# Shaping a minibinder for the myosin-XV MyTH4 domain

A tyrosine stands out on one helix of our target, the MyTH4 domain of human unconventional myosin-XV. It offers a ring to pack against and a hydroxyl for hydrogen bonding, and it adjoins a hydrophobic patch bordered by lysines and arginines. Facing this site is a helical minibinder of 82 residues.

Here is the target: MLTVPLRTPLTQLPAEHHAEAVSIFKLILRFMGDPHLHGARENIFGNYIVQKGLAVPELRDEILAQLANQVWHNHNAHNAERGWLLLAACLSGFAPSPCFNKYLLKFVSDYGRNGFQAVCQHRLMQAMGRAQQQGSGAARTLPPTQLEWTATY

And here is the starting binder: PSEEEKRKRRVFDALSELQLKLDYVKDKKSAEKVYEDNKKVFEIIKENEGDVYEQFMKLKQEPTLKNMIKLIDLRFRALAEL

Structure prediction before any mutation:
Amino acid sequence: MLTVPLRTPLTQLPAEHHAEAVSIFKLILRFMGDPHLHGARENIFGNYIVQKGLAVPELRDEILAQLANQVWHNHNAHNAERGWLLLAACLSGFAPSPCFNKYLLKFVSDYGRNGFQAVCQHRLMQAMGRAQQQGSGAARTLPPTQLEWTATY
Amino acid sequence: PSEEEKRKRRVFDALSELQLKLDYVKDKKSAEKVYEDNKKVFEIIKENEGDVYEQFMKLKQEPTLKNMIKLIDLRFRALAEL
């Protein structure tokens, strides 16, 4: 878990995406830690991050890796729960690459808590299934609805 | 809280208010109404996040999906730096 902004991406990204990866990390930190993000503001904020992964496939592994990094050994229960929530929202929309999917599945299985293990495992398996049927670019066209965000709790 | 932290909170709140109002922007007339009804919000944005302000003015003049997406991106980039 990092408490300060990244200076470079966690994954190998084309240089053209480096600034956006750093910006996304700052938004992840705010989503997890800002007590003023609740209700509609929370969902809009989280859905922007999900939408980046939907729109820019090259960012998918980076977003998922950043979230896994932030929930890993995070001793702030509320902060970590918000990280798991955002990870679950991303997995509803897109899968990791084949190179990353086994690591993320093991991570979720080993460290998932408060119901997020089952939710993230299920969504990861569904996202991987869609990717196998339709190729690695197959993802949802729209981010989670308000109802889907609420149902994740 | 420092004066800089107070400024950052005001800017964060203004950018958040803008986001809630973007759902009402459907055409040039509705964009002008959002601007007129929220002058204080736009004053704060103009003073602190000039590129976000200018992109809203572009959206107001030409309310296309492309201009809306660019505005949303600029707004979130600004939030990332607060």
């Amino acid at each position: 878990m990092l408490t300060v902004p990244l200076r470079t991406p966690l994954t190998q990204l084309p240089a053209e995406h480096h600034a956006e990866a750093v910006s996304i990390f700052k938004l992840i930190l705010r989503f997890m830690g800002d007590p003023h993000l609740h209700g509609a503001r929370e969902n809009i904020f989280g859905n922007y991050i999900v939408q980046k992964g939907l729109a820019v496939p090259e960012l998918r592994d980076e977003i998922l890796a950043q979230l896994a990094n932030q929930v890993w050994h995070n001793h702030n229960a509320h902060n970590a729960e918000r990280g798991w929530l955002l990870l679950a929202a991303c997995l509803s929309g897109f899968a990791p690459s084949p190179c990353f999917n086994k690591y993320l599945l093991k991570f979720v299985s080993d460290y998932g808590r408060n119901g997020f293990q089952a939710v993230c495992q299920h969504r990861l398996m569904q996202a991987m299934g869609r990717a196998q049927q339709q190729g690695s670019g197959a993802a949802r066209t729209l981010p989670p609805t308000q109802l889907e965000w609420t149902a994740t709790y | 809280p420092s004066e800089e932290e107070k400024r950052k909170r005001r800017v964060f709140d203004a950018l958040s208010e803008l986001q809630l109002k973007l759902d009402y922007v459907k055409d040039k007339k509705s964009a002008e109404k959002v601007y007129e009804d929220n002058k204080k919000v736009f004053e704060i944005i103009k003073e602190n996040e000039g590129d976000v302000y200018e992109q809203f003015m572009k959206l107001k003049q030409e309310p296309t999906l492309k201009n809306m997406i660019k505005l949303i991106d600029l707004r979130f980039r600004a939030l990332a730096e607060l």

Every structure and binding effect we discuss is computed, not measured. Each step makes a substitution or two in the template, meaning the best design so far.

## 1. Ser16Val

We begin in the binder's first helix with Ser16Val, and predicted binding is about the same. The serine rests against the target's Arg41, while valine touches both that residue and the target's Ile44. Some contacts shift elsewhere too, but the added hydrophobic surface brings no net benefit, so the template keeps serine.

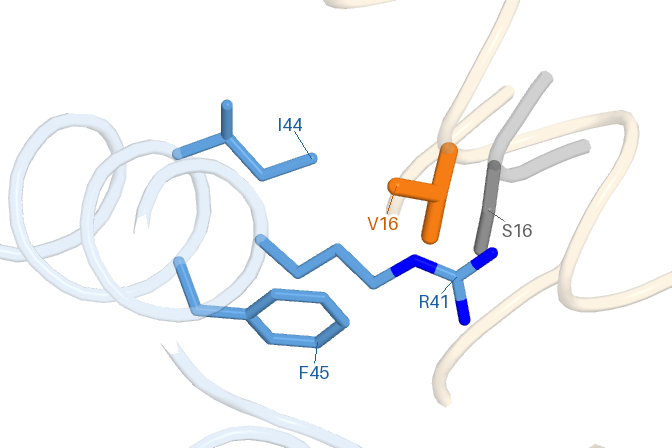
Ser16Val, with the old side chain in gray, the new one in orange, and target residues Arg41, Ile44 and Phe45 in blue. Dashes in these pictures mark polar contacts in a single prediction; a bond that most other predictions lack is treated as absent in the text.

## 2. Ala80Glu

Over in the fifth helix, Ala80Glu weakens predicted binding. The alanine nestles against the target's Ser23, Lys26 and Leu27, whereas with glutamate the binder cannot be placed reliably. You might expect the lysine to welcome an acid, but the spot probably has too little room for a larger, charged group. Alanine stays.

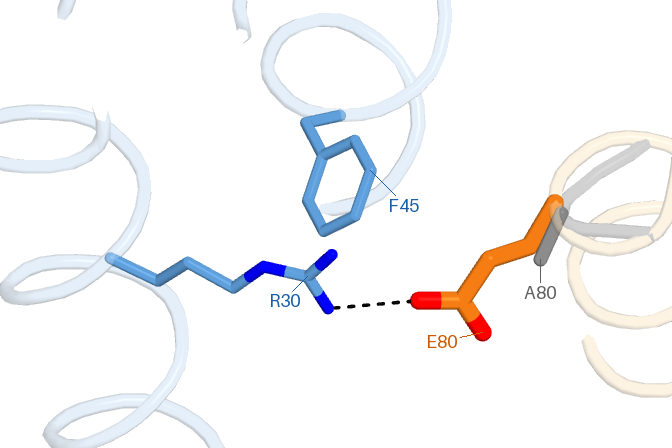
Ala80Glu, with the old binder laid onto the new pose and target residues Arg30 and Phe45 drawn.

## 3. Phe12Glu

With Phe12Glu, in the first helix, predicted binding is weaker. The phenylalanine lies against the target's Arg30 and Leu37. Glutamate could in principle pair with that arginine, but the modelled arrangement is too uncertain to interpret. Perhaps this particular template cannot spare the nonpolar packing. We keep phenylalanine.

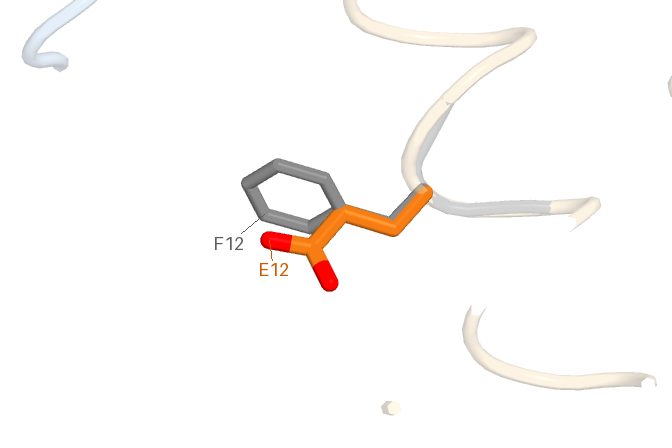
Phe12Glu, with the old binder laid onto the new pose and no target residue near enough to draw.

## 4. Arg77His

Arg77His, in the fifth helix, leaves predicted binding essentially unchanged. The arginine only grazes the target's Ser23, while histidine makes a hydrogen bond to the target's Glu20. A salt bridge also appears between binder Glu17 and target Arg41. Polar contacts compete with water, which may be why these earn so little. The template stands.

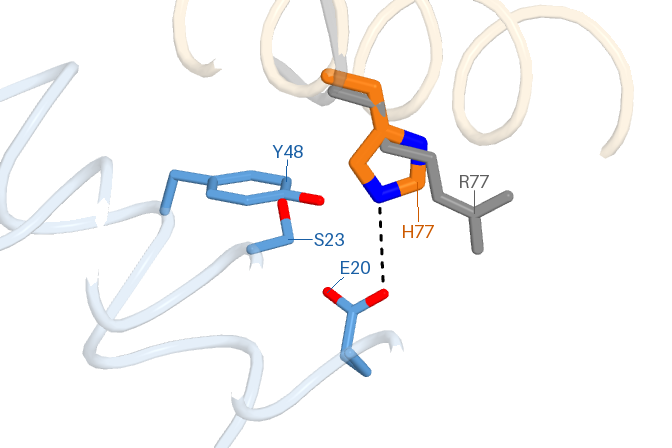
Arg77His beside target residues Glu20, Ser23 and Tyr48.

## 5. Lys29Glu/Ile69Lys

Now we take two substitutions together, Lys29Glu/Ile69Lys, and predicted binding is stronger. Position 29 lies in the binder's second helix and position 69 in its fifth, and neither touches the target consistently, before or after. Elsewhere, binder Arg9 gains a hydrogen bond to target His36, and binder Ala80 loses touch with target Ser23. These shifts do not clearly explain the gain, and we cannot credit either substitution alone. Both enter the template.

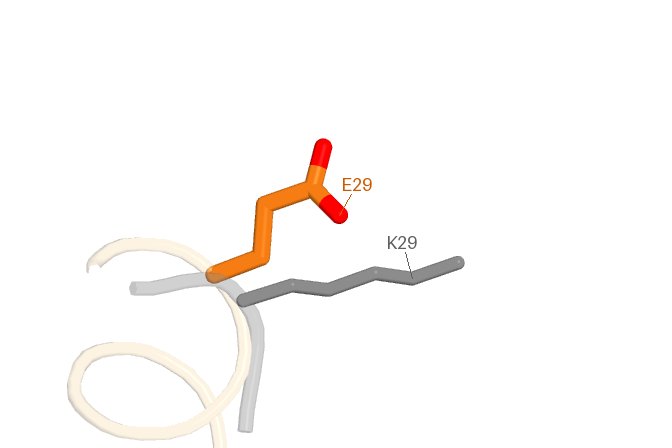
Lys29Glu, with no target residue close enough to be shown.

## 6. Lys70Ala

Trimming a fifth-helix side chain with Lys70Ala strengthens predicted binding. Neither lysine nor alanine has a lasting partner on the target, so the contacts offer no explanation. Shedding a positive charge might help against such a basic site, but that is conjecture. We carry the alanine forward.

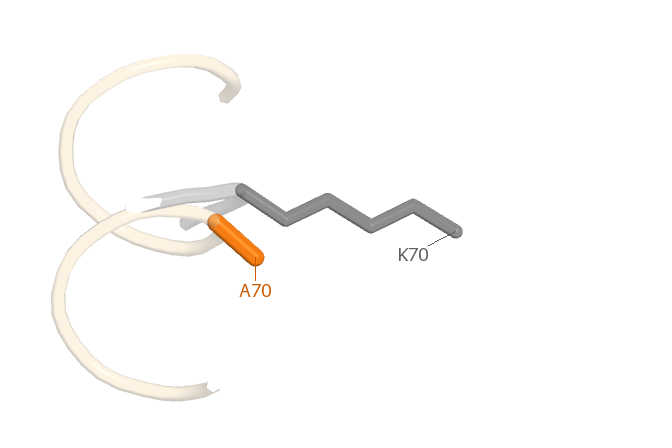
Lys70Ala, with no target residue within drawing range.

## 7. Phe12Glu

We return to Phe12Glu on the current template, and predicted binding hardly moves. Here the ring contacts the target's Arg30, Leu37 and Phe45. Glutamate trades that packing for a salt bridge to Arg30, but also approaches the negative charge of the target's Asp34, so gains and costs plausibly cancel.

Notice that the same substitution is harmful in step 3: its effect depends on the rest of the binder. The template retains phenylalanine.

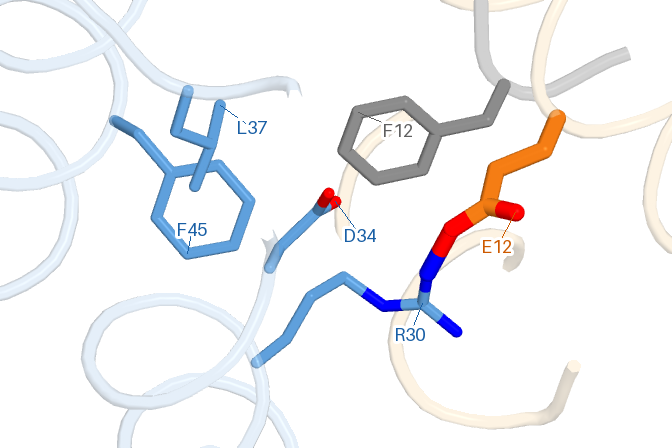
Phe12Glu among target residues Arg30, Asp34, Leu37 and Phe45.

## 8. Leu82Gln

At the binder's C-terminal tip, Leu82Gln makes predicted binding much weaker. The leucine sits in a loop and forms a backbone hydrogen bond with the target's Arg30. With glutamine, no trustworthy binding geometry emerges. Glutamine has the same backbone, so that bond does not explain the loss, though leucine's side chain may help position the chain end. Leucine remains.

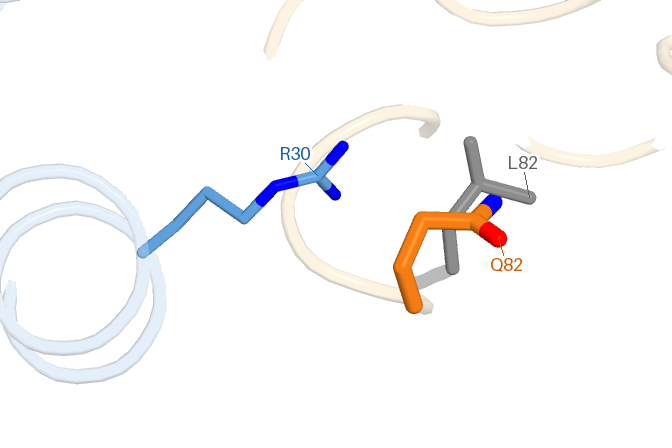
Leu82Gln next to target residue Arg30.

## 9. Phe76Val

Next comes Phe76Val in the fifth helix, and predicted binding is far weaker. The phenylalanine sits amid the target's Leu27, Ile44, Phe45 and Tyr48, the tyrosine we began with. Once it becomes valine, the binder's placement is uncertain. Valine is hydrophobic too, but presumably too short to span this patch. We keep the ring.

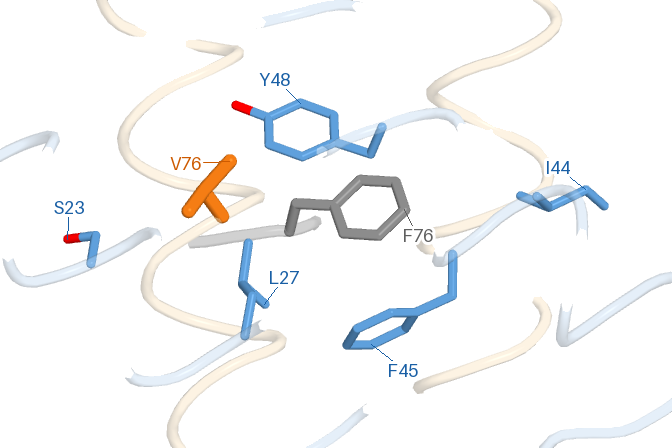
Phe76Val with target residues Ser23, Leu27, Ile44, Phe45 and Tyr48.

## 10. Arg9Gln

Arg9Gln, in the first helix, gives weaker predicted binding. The arginine reaches a target loop, forming a salt bridge with Asp34 and both packing against and hydrogen bonding to His36. It also lies near the like charge of the target's Arg30. Glutamine would remove that repulsion, yet this variant has no dependable docked position. The loop contacts seem worth their cost, and arginine stays.

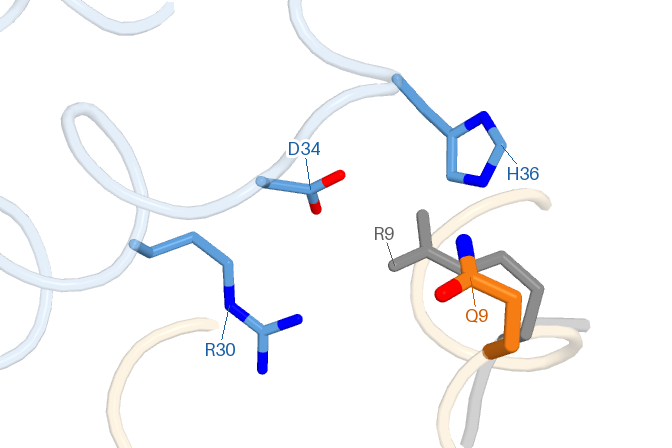
Arg9Gln near target residues Arg30, Asp34 and His36.

## 11. Leu82Trp

When Leu82Trp enlarges the terminal residue, predicted binding weakens. The backbone hydrogen bond with target Arg30 survives, but binder Leu79 loses its packing against target Phe45. The bulky ring may disturb the end of the helix. Taken with the glutamine result, this suggests a preference for a nonpolar side chain of moderate size. The template keeps leucine.

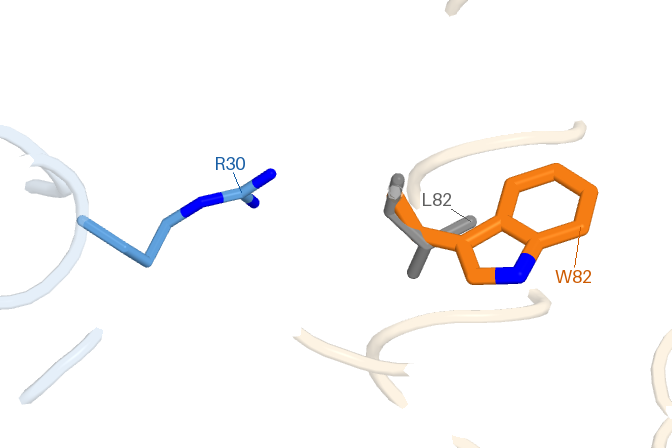
Leu82Trp alongside target residue Arg30.

## 12. Arg9Trp

With Arg9Trp, predicted binding becomes much weaker. Tryptophan could conceivably stack on the target's His36, but it cannot replace the salt bridge to the target's Asp34, and the complex is too poorly defined to show new contacts. Both uncharged replacements lose ground, so arginine's charge and flexible reach probably matter. We leave it in place.

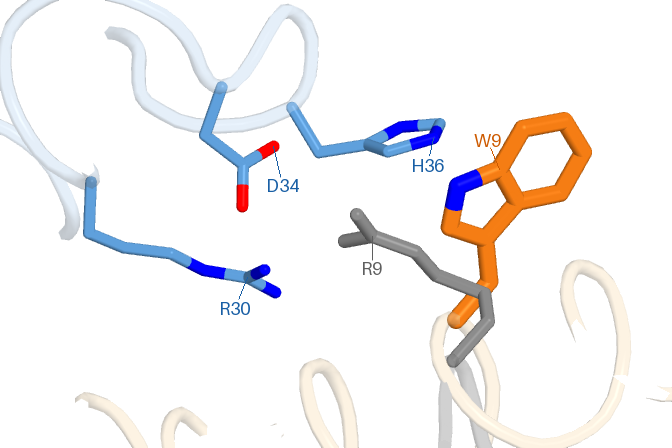
Arg9Trp with target residues Arg30, Asp34 and His36.

## 13. Phe12Met

For Phe12Met, predicted binding is much stronger. Methionine keeps the packing against target Arg30 while giving up the ring's contacts with target Leu37 and Phe45. Along the same binder helix, Ser16 gains a hydrogen bond to target Arg41, and Leu20 settles against that arginine. Binder Arg9 no longer crowds target Arg30, although the salt bridge from binder Asp73 to target Lys52 is lost.

A flexible, uncharged side chain may let the first helix seat better, without putting an acid near target Asp34 as glutamate does. Methionine joins the template.

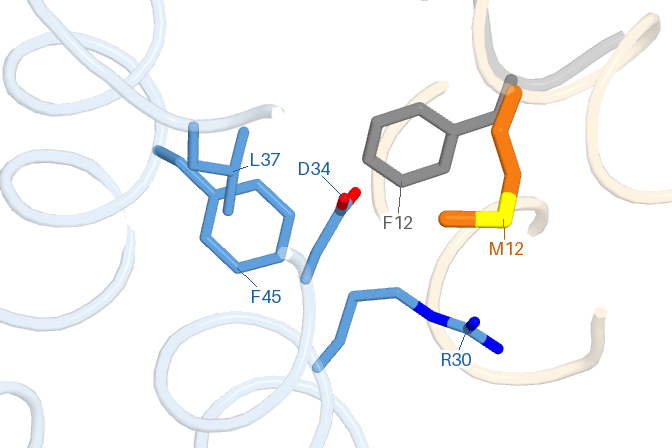
Phe12Met among target residues Arg30, Asp34, Leu37 and Phe45.

## 14. Leu20Met

Farther along the first helix, Leu20Met yields stronger predicted binding. Both side chains lean on the target's Arg41, so the contacts do not reveal why. Methionine may simply conform better to the arginine's long hydrocarbon stem. We keep it.

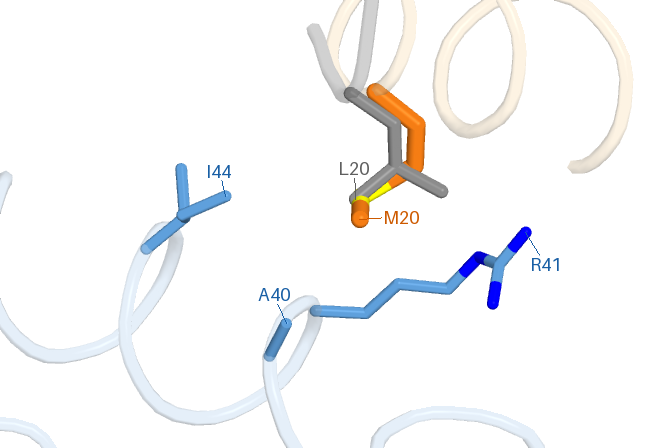
Leu20Met beside target residues Ala40, Arg41 and Ile44.

## What this target wants

The best design carries Phe12Met/Leu20Met/Lys29Glu/Ile69Lys/Lys70Ala. Its interface is modelled with confidence, and its predicted binding is much stronger than that of the starting binder.

Here is its sequence: PSEEEKRKRRVMDALSELQMKLDYVKDKESAEKVYEDNKKVFEIIKENEGDVYEQFMKLKQEPTLKNMKALIDLRFRALAEL

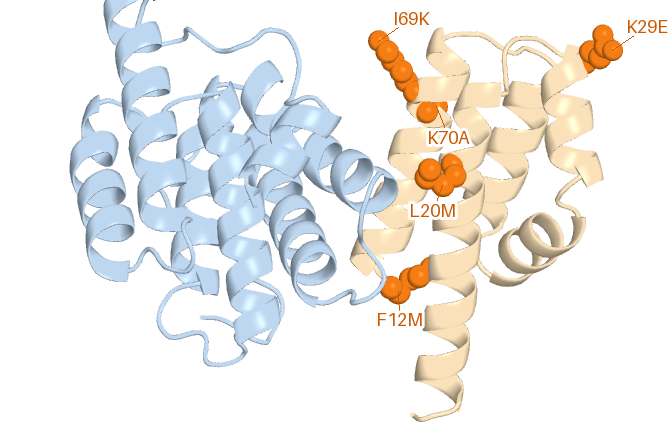
The final complex, with the target in pale blue, the binder in pale orange, and side chains that differ from the start as orange spheres.

The predictions favor an interface carried by two binder helices. On the fifth, they favor a large aromatic side chain, Phe76, in the hydrophobic patch, with Ile72 and Asp73 engaging target Tyr48. A small Ala80 fits against target Lys26 and Leu27, and the binder's acidic Glu81 pairs with that lysine. Binder Leu79 and Leu82 hold target Arg30 through backbone hydrogen bonds.

On the first helix, they favor a positive Arg9 facing target Asp34 and His36, and flexible methionines at 12 and 20 against target Arg30 and Arg41, respectively. Binder Ser16 and Glu17 add polar contacts with Arg41. Outside the direct contacts, the binder's Glu29/Lys69 pair and Ala70 are favored for reasons that remain unclear.

The predictions argue against shrinking binder position 76 to valine, putting glutamate at 80, or placing glutamine or tryptophan at 9 or 82. They also caution us that an extra hydrogen bond or salt bridge need not mean stronger predicted binding.